User: What surface of the target does this binder cover? The target is a bacterial VOC family protein, possibly one domain of it, and the binder is an 86-residue minibinder.

Target sequence: MTPQSFPPLLGLRHIALKVKNLKSSEAFYTQVLGFKLEWRPDAHNLYLTSGRDNLALHETVSLGNVSLESPLDHLGLLVKDPEEVDQWSVHLKKMGISLTQEPKTHRDGARSIYFKDPDGNLIQILYHPNIKN

Starting binder: GEKEIEELVEKVISFLKKLGGTPEELARIRKQAREAFRKNSLAYENIRNLMSQEDATAERLKTLFAIYAPDHSEDVAAIAERAANQ

Computed backbone of the complex, before any changes:
Amino acid sequence: MTPQSFPPLLGLRHIALKVKNLKSSEAFYTQVLGFKLEWRPDAHNLYLTSGRDNLALHETVSLGNVSLESPLDHLGLLVKDPEEVDQWSVHLKKMGISLTQEPKTHRDGARSIYFKDPDGNLIQILYHPNIKN
Amino acid sequence: GEKEIEELVEKVISFLKKLGGTPEELARIRKQAREAFRKNSLAYENIRNLMSQEDATAERLKTLFAIYAPDHSEDVAAIAERAANQ
């Protein structure tokens, strides 16, 4: 076995989004998805968490059609059990949020739903049997 | 279209009127909602979905307005908070 010559990474736990309106995105992630405020450095920037992550929201008025040209396909938010995906589906529908995908179990055993945030970023909520919490 | 937007606006206004919205609040909300739905198809779609539900609540409508019309959501919030205290 060849030893590593660099330190191991601790996981993909930080994402930053450019958003058109910080107040809109804050309301969505905190009031619909239950994220909590970690830090508000100024009027145009916000840092949130769902527990073991860091979601940055950076407001820009010149966003344009960035989501249509972005190579990022979606962001995934994990839940503990497959049944929690269905519970999230019910919650989102009660809030009036359209799902772009209804609850579906994939060949690898993952179960997921998809929906969009205010800027059109595709958000996934999923259970994944091979991703540890 | 404009017809569908006006229908949704009036459905929102009817809902808030039943919750005790004043004529002045409702007039401001009518203008704000119309503008939000014209500018943002997600706003229209999601508020339409909410308003189609028999068990829609003022709190959920308040949340959707905070998302899609944050600079103009104070009147909806005030109506929702008053209704919750009654």

Model: It covers the target helix bearing Ser24, Ala27, Phe28 and Gln31, a helix end and loop running from Lys93 to Ser98, and nearby Pro118. The binder meets them mainly with its third and fourth helices. Every verdict on binding here, like every structure, is computed rather than measured.

User: What does Arg60Gln do in the binder's fourth helix?

Model: Arg60 rests against target Lys94 and Met95, with its positive charge close to the lysine's. Predicted affinity increases with the swap, and this variant becomes the current lead. Gln60 still touches Met95 and hydrogen-bonds to the backbone of Lys94, so the gain probably comes from trading charge repulsion for a neutral polar contact.

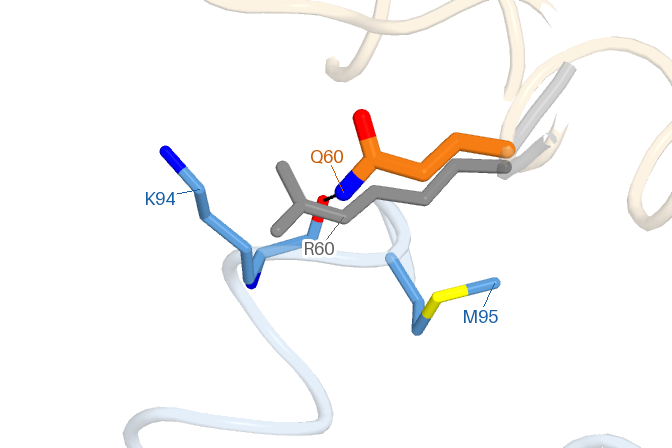
Arg60Gln beside target Lys94 and Met95, with the old side chain gray, the new one orange and target residues blue. Here and below, any dashes link polar atoms that lie close in one sampled model; the text goes by what most predictions agree on, which may be fewer bonds.

User: And Leu50Tyr, in the third helix?

Model: Leu50 only grazes target Lys94 and Gly96. The variant ranks far lower than the current lead. Tyr50 lies against Gly96, but the neighboring contacts shift: binder Glu45 and Asn49 lose hydrogen bonds to target Ser98 and Gly96, respectively, while binder Asn46 leaves target Ile97 and bonds to Ser98. The large ring seems to disturb the polar fit along this loop.

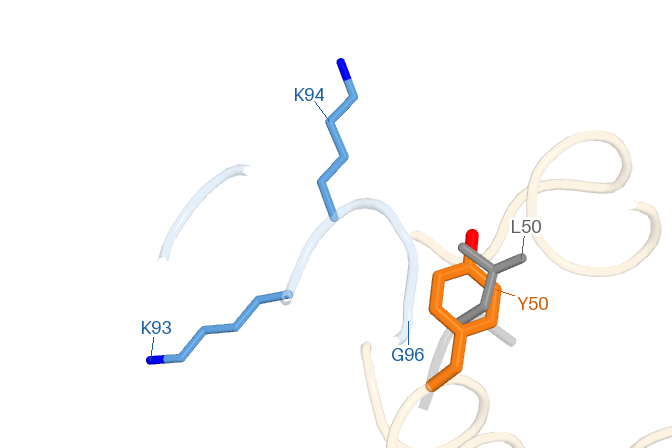
Leu50Tyr with target Lys93, Lys94 and Gly96.

User: What about Phe37Ala together with Thr63Ile?

Model: Phe37, in the second helix, has no lasting contact with the target. Thr63, in the fourth, hydrogen-bonds to target Gln31 and touches both it and Met95. The pair is predicted to be advantageous, and both swaps enter the current lead. Ile63 keeps the packing without the hydrogen bond, while target Lys23 gains a contact with binder Pro70 and a salt bridge with binder Asp71. This comparison alone cannot credit either swap.

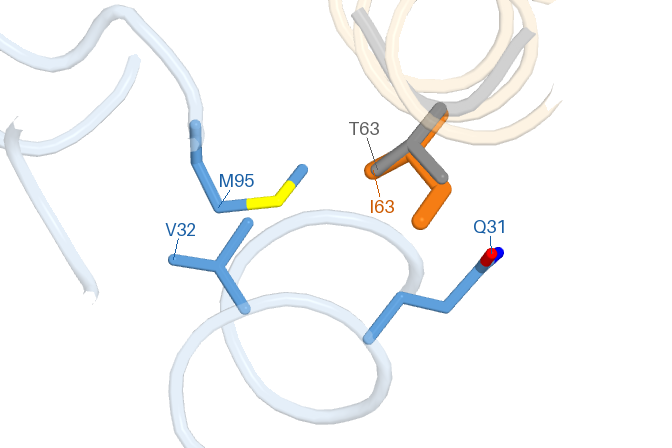
Thr63Ile with target Gln31, Val32 and Met95.

User: How does Tyr68Gln fare?

Model: Tyr68, in the fourth helix, leans on target Pro118. Predicted affinity decreases sharply. Gln68 finds no stable partner, and binder Pro70 and Asp71 both let go of target Lys23. Aromatic rings pack well against proline, and this one may also hold the adjoining binder loop in place.

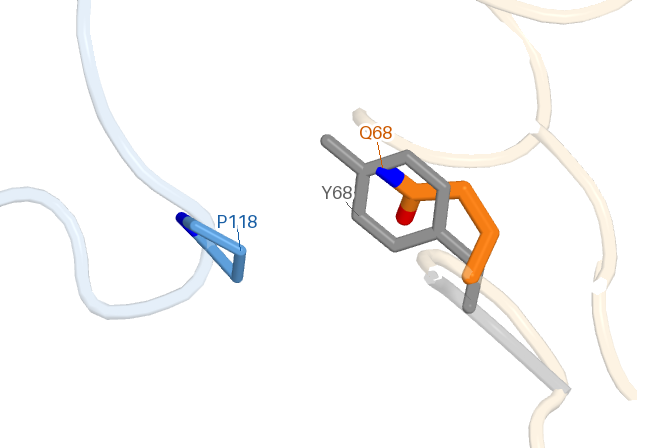
Tyr68Gln beside target Pro118.

User: Suppose Asn46Gln is combined with Ala66Gly.

Model: Asn46, in the third helix, sits against target Gly96 and Ile97, while Ala66, in the fourth, skims target Lys23, Ser24, Ala27 and Gln31. This variant ranks lower. Gln46 bonds to the target's Met95 backbone and keeps Gly96 but loses Ile97, and Gly66 stays marginal. Binder Leu50 gains packing as binder Gln53 and Gln60 lose some. The longer amide may shift the fit, or glycine may loosen the helix.

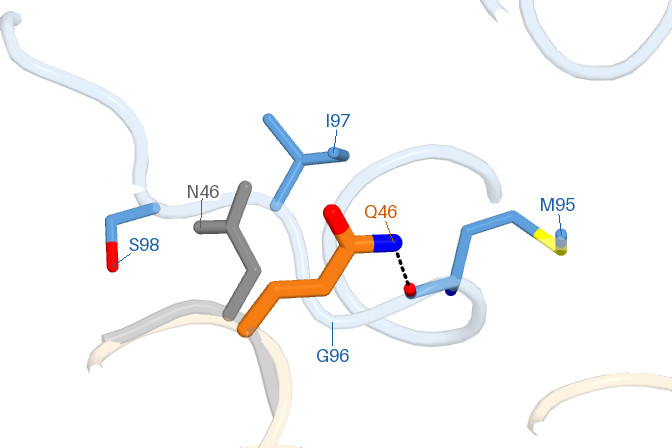
Asn46Gln with target Met95, Gly96, Ile97 and Ser98.

User: What happens with Asp55Gly?

Model: Asp55, in the loop between the third and fourth helices, forms a salt bridge with target Lys94. The swap is predicted to be tolerated, ranking about level, and the current lead stays. Gly55 makes no steady contact, which suggests that the bridge adds little, as is common when water competes for the charges.

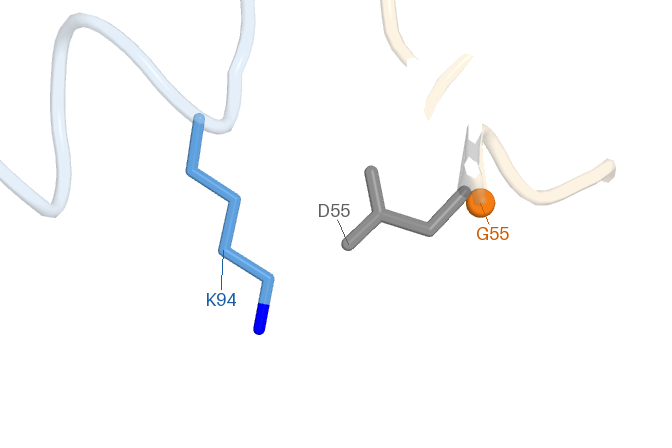
Asp55Gly near target Lys94.

User: And Ile63Thr, which restores the starting residue?

Model: Ile63 lies against target Gln31 and Met95. Predicted affinity is essentially unchanged, and the current lead keeps isoleucine. Thr63 regains its bond to Gln31 and still touches Met95, while binder Gln53 and Asp55 lose their polar links to target Lys94. Either residue appears to serve. That hints that Phe37Ala contributed to the earlier gain, though no direct contact explains how.

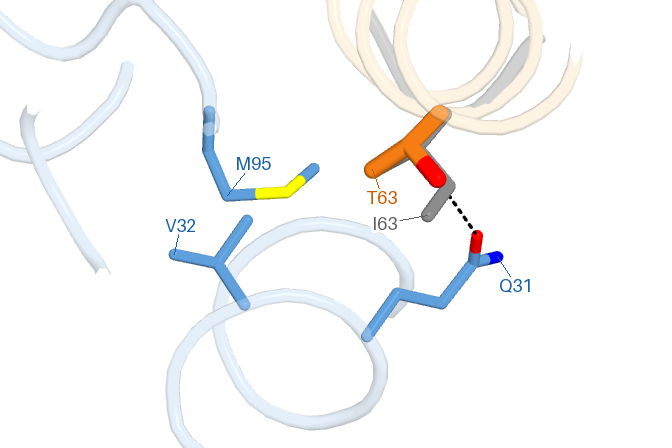
Ile63Thr with target Gln31, Val32 and Met95.

User: What does Asn46Phe do?

Model: Asn46 touches Gly96 and Ile97 in the target loop. Phenylalanine here is predicted to be damaging. The ring covers both residues and Ser98 as well, yet binder Pro70 and Asp71 lose target Lys23. Extra bulk may tilt the binder and cost it contacts elsewhere, which would also fit the variant containing Gln46.

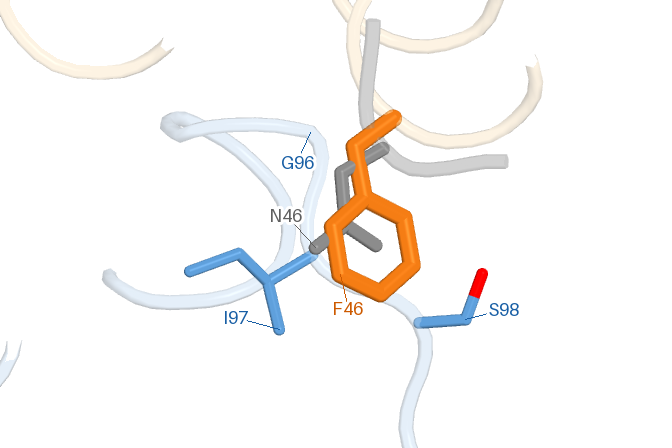
Asn46Phe with target Gly96, Ile97 and Ser98.

User: How about Glu45Trp with Asp55Leu?

Model: Glu45, in the third helix, touches and hydrogen-bonds to target Ser98, and Asp55 pairs with target Lys94. Predicted affinity decreases. Trp45 merely brushes target Gly96 and Ser98, and Leu55 has no stable contact. Binder Asn46 picks up a bond to Ser98, while binder Gln53 loses its bond to the Lys94 backbone. Either replacement of an acid with a hydrophobic group could be responsible.

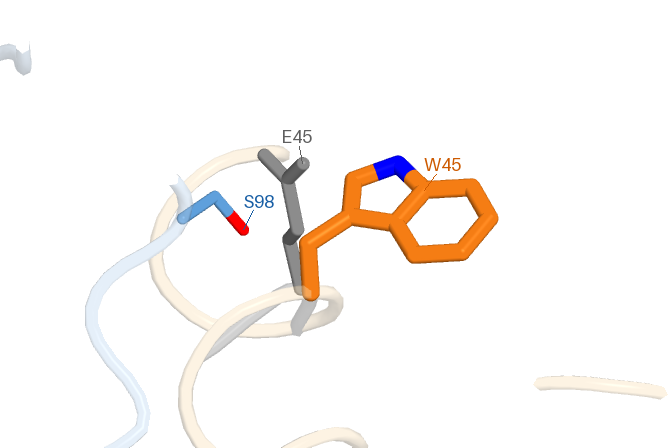
Glu45Trp beside target Ser98.

User: What comes of Ile67Leu plus Tyr68Phe?

Model: Ile67, in the fourth helix, nestles among target Ala27, Phe28 and Pro118, and its backbone hydrogen-bonds to target Ser24. Tyr68 also touches Pro118. The variant ranks far lower. The binder can no longer be placed reliably, so new contacts cannot be described. Both swaps are chemically conservative, suggesting that isoleucine's branching, tyrosine's hydroxyl or both matter.

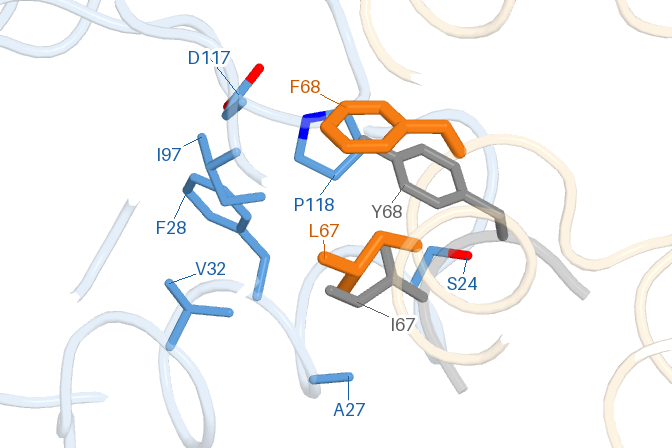
Ile67Leu and Tyr68Phe with target residues including Ser24, Ala27, Phe28 and Pro118.

User: And Ser14Ala with Ser52Gly?

Model: Neither Ser14, in the first helix, nor Ser52, in the third, holds a contact with the target. The variant ranks about level with the current lead and is not carried forward. The new residues make no lasting contacts either, which probably explains why so little changes.

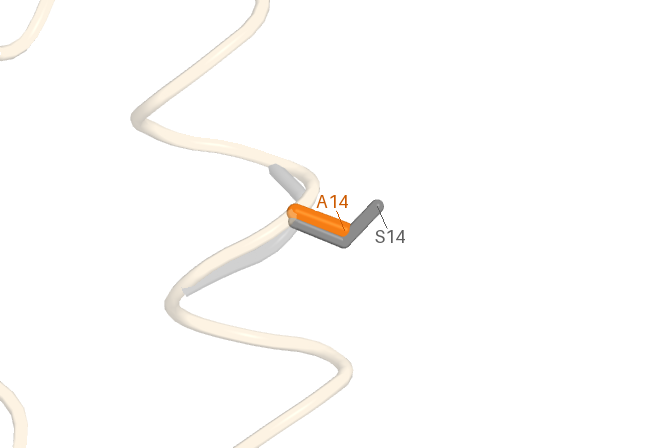
Ser14Ala, with no target residue close enough to be drawn.

User: What about Leu42Asn together with Pro70Phe?

Model: Leu42, in the third helix, rests on target Pro118, and Pro70, in the loop after the fourth, rests on target Lys23. Together the swaps are predicted to be severely damaging. Neither new residue keeps a hold on the target, and binder Asp71 loses its bridge to Lys23. Asparagine may be too polar to cover Pro118, and removing the binder's proline may loosen its loop, but these effects are not separated.

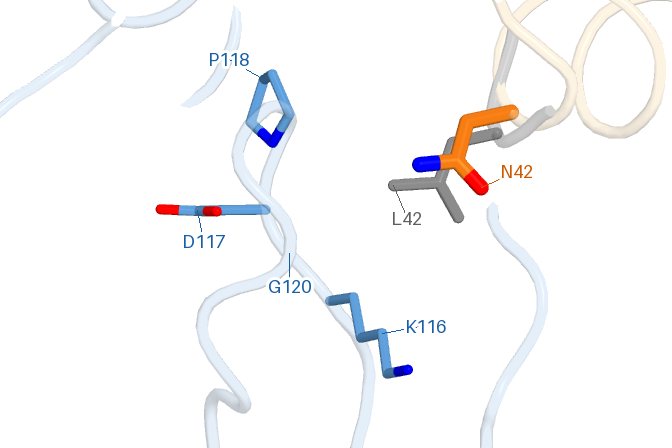
Leu42Asn with target Lys116, Asp117, Pro118 and Gly120.

User: How does Asn40Gln compare?

Model: Asn40, in the loop before the third helix, hydrogen-bonds to the backbone of target Pro118. Predicted affinity holds roughly steady, and the current lead is retained. Gln40 loses that contact, and binder Asp55 loses its bridge to target Lys94, so both interactions look dispensable.

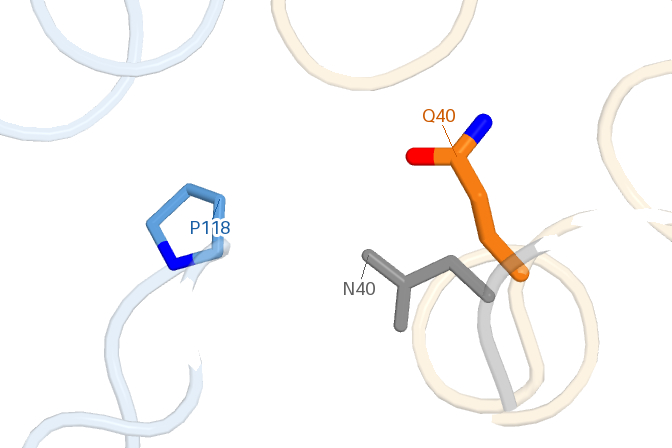
Asn40Gln near target Pro118.

User: What happens with Ile67Asn?

Model: Ile67 covers the nonpolar patch of target Ala27, Phe28 and Pro118. Predicted affinity decreases greatly, and no dependable binding arrangement emerges. Asparagine is of similar size but polar, and burying an amide there is probably costly. Given the variant containing Leu67, shape may count as well.

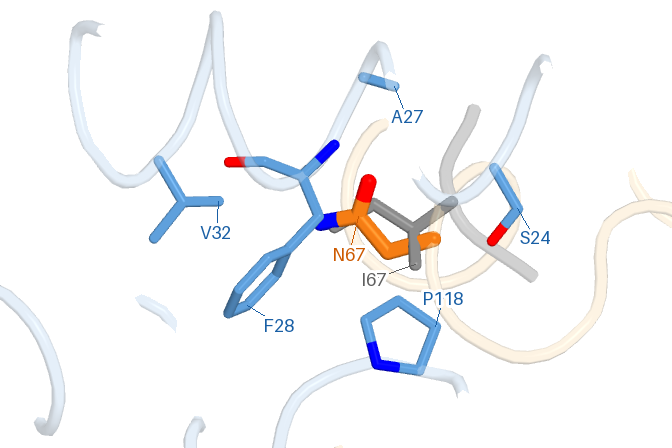
Ile67Asn with target Ser24, Ala27, Phe28, Val32 and Pro118.

User: And Pro70Tyr?

Model: Pro70 lies against target Lys23. The variant ranks lower. Tyr70 still touches Lys23 and adds packing and a hydrogen bond with target Asn21, but binder Asp71 loses its salt bridge to the lysine. Proline's rigid ring may position that aspartate, since the bridge also disappears in the variant containing Phe70.

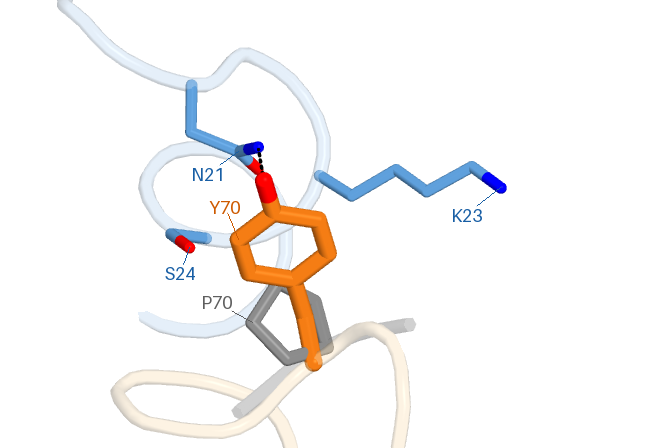
Pro70Tyr with target Asn21, Lys23 and Ser24.

User: What does Asp55Tyr do?

Model: Asp55 pairs its charge with target Lys94. This swap is predicted to be damaging. Tyr55 has no lasting target contact, but the missing bridge cannot be the whole explanation, because glycine loses it too and is tolerated. A bulky, less polar residue may suit this binder loop poorly, in keeping with the variant containing Leu55.

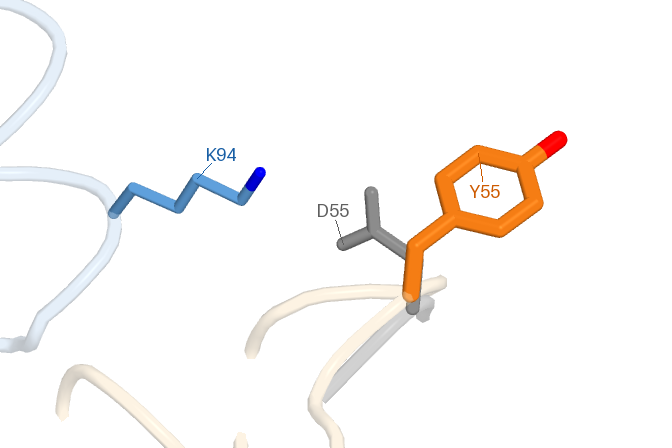
Asp55Tyr near target Lys94.

User: How about Glu45Tyr with Ile67Phe?

Model: Glu45 bonds to target Ser98, and Ile67 fits against target Ala27, Phe28 and Pro118. The pair ranks far lower than the current lead, with a placement too uncertain to yield contacts. Phenylalanine may be too large for the patch, although the swap at 45 could share the blame.

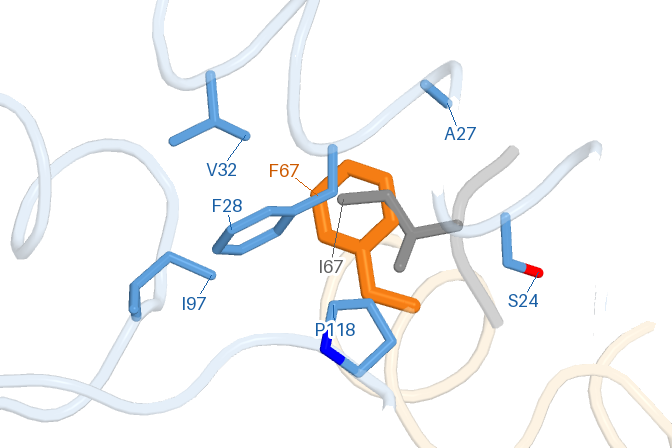
Ile67Phe with target residues including Ala27, Phe28 and Pro118.

User: Which design ranks highest overall, and what does this target want from a binder?

Model: The best design carries Phe37Ala, Arg60Gln and Thr63Ile. Its predicted affinity is higher than that of the starting binder, and its interface is modelled with confidence.

Final binder: GEKEIEELVEKVISFLKKLGGTPEELARIRKQAREAARKNSLAYENIRNLMSQEDATAEQLKILFAIYAPDHSEDVAAIAERAANQ

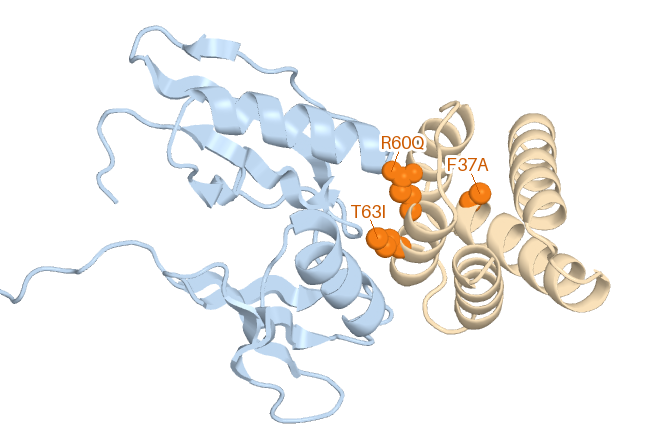
The whole final complex, with the target pale blue, the binder pale orange and the side chains that differ from the start as orange spheres.

The predictions favor closely fitted nonpolar cover for target Ala27, Phe28 and Pro118, supplied by binder Ile67 and Tyr68, probably helped by Leu42. An amide at either 67 or 68 is very costly, and even the conservative double swap there ranks far lower.

Along target Lys94 to Ser98, they favor modestly sized polar side chains. Neutral Gln60 on the binder is preferred to an arginine beside the lysine, and binder Glu45, Asn46, Asn49 and Gln53 line this stretch, with Asn49 and Gln53 bonding to its backbone. At target Lys23, they favor keeping binder Pro70 with the acidic Asp71.

Binder position 63 accepts threonine or isoleucine, 40 accepts glutamine and 55 accepts glycine. The predictions argue against aromatic residues at binder positions 46, 50, 55 and 70: even where a ring adds local contacts, others are lost and the design ranks lower.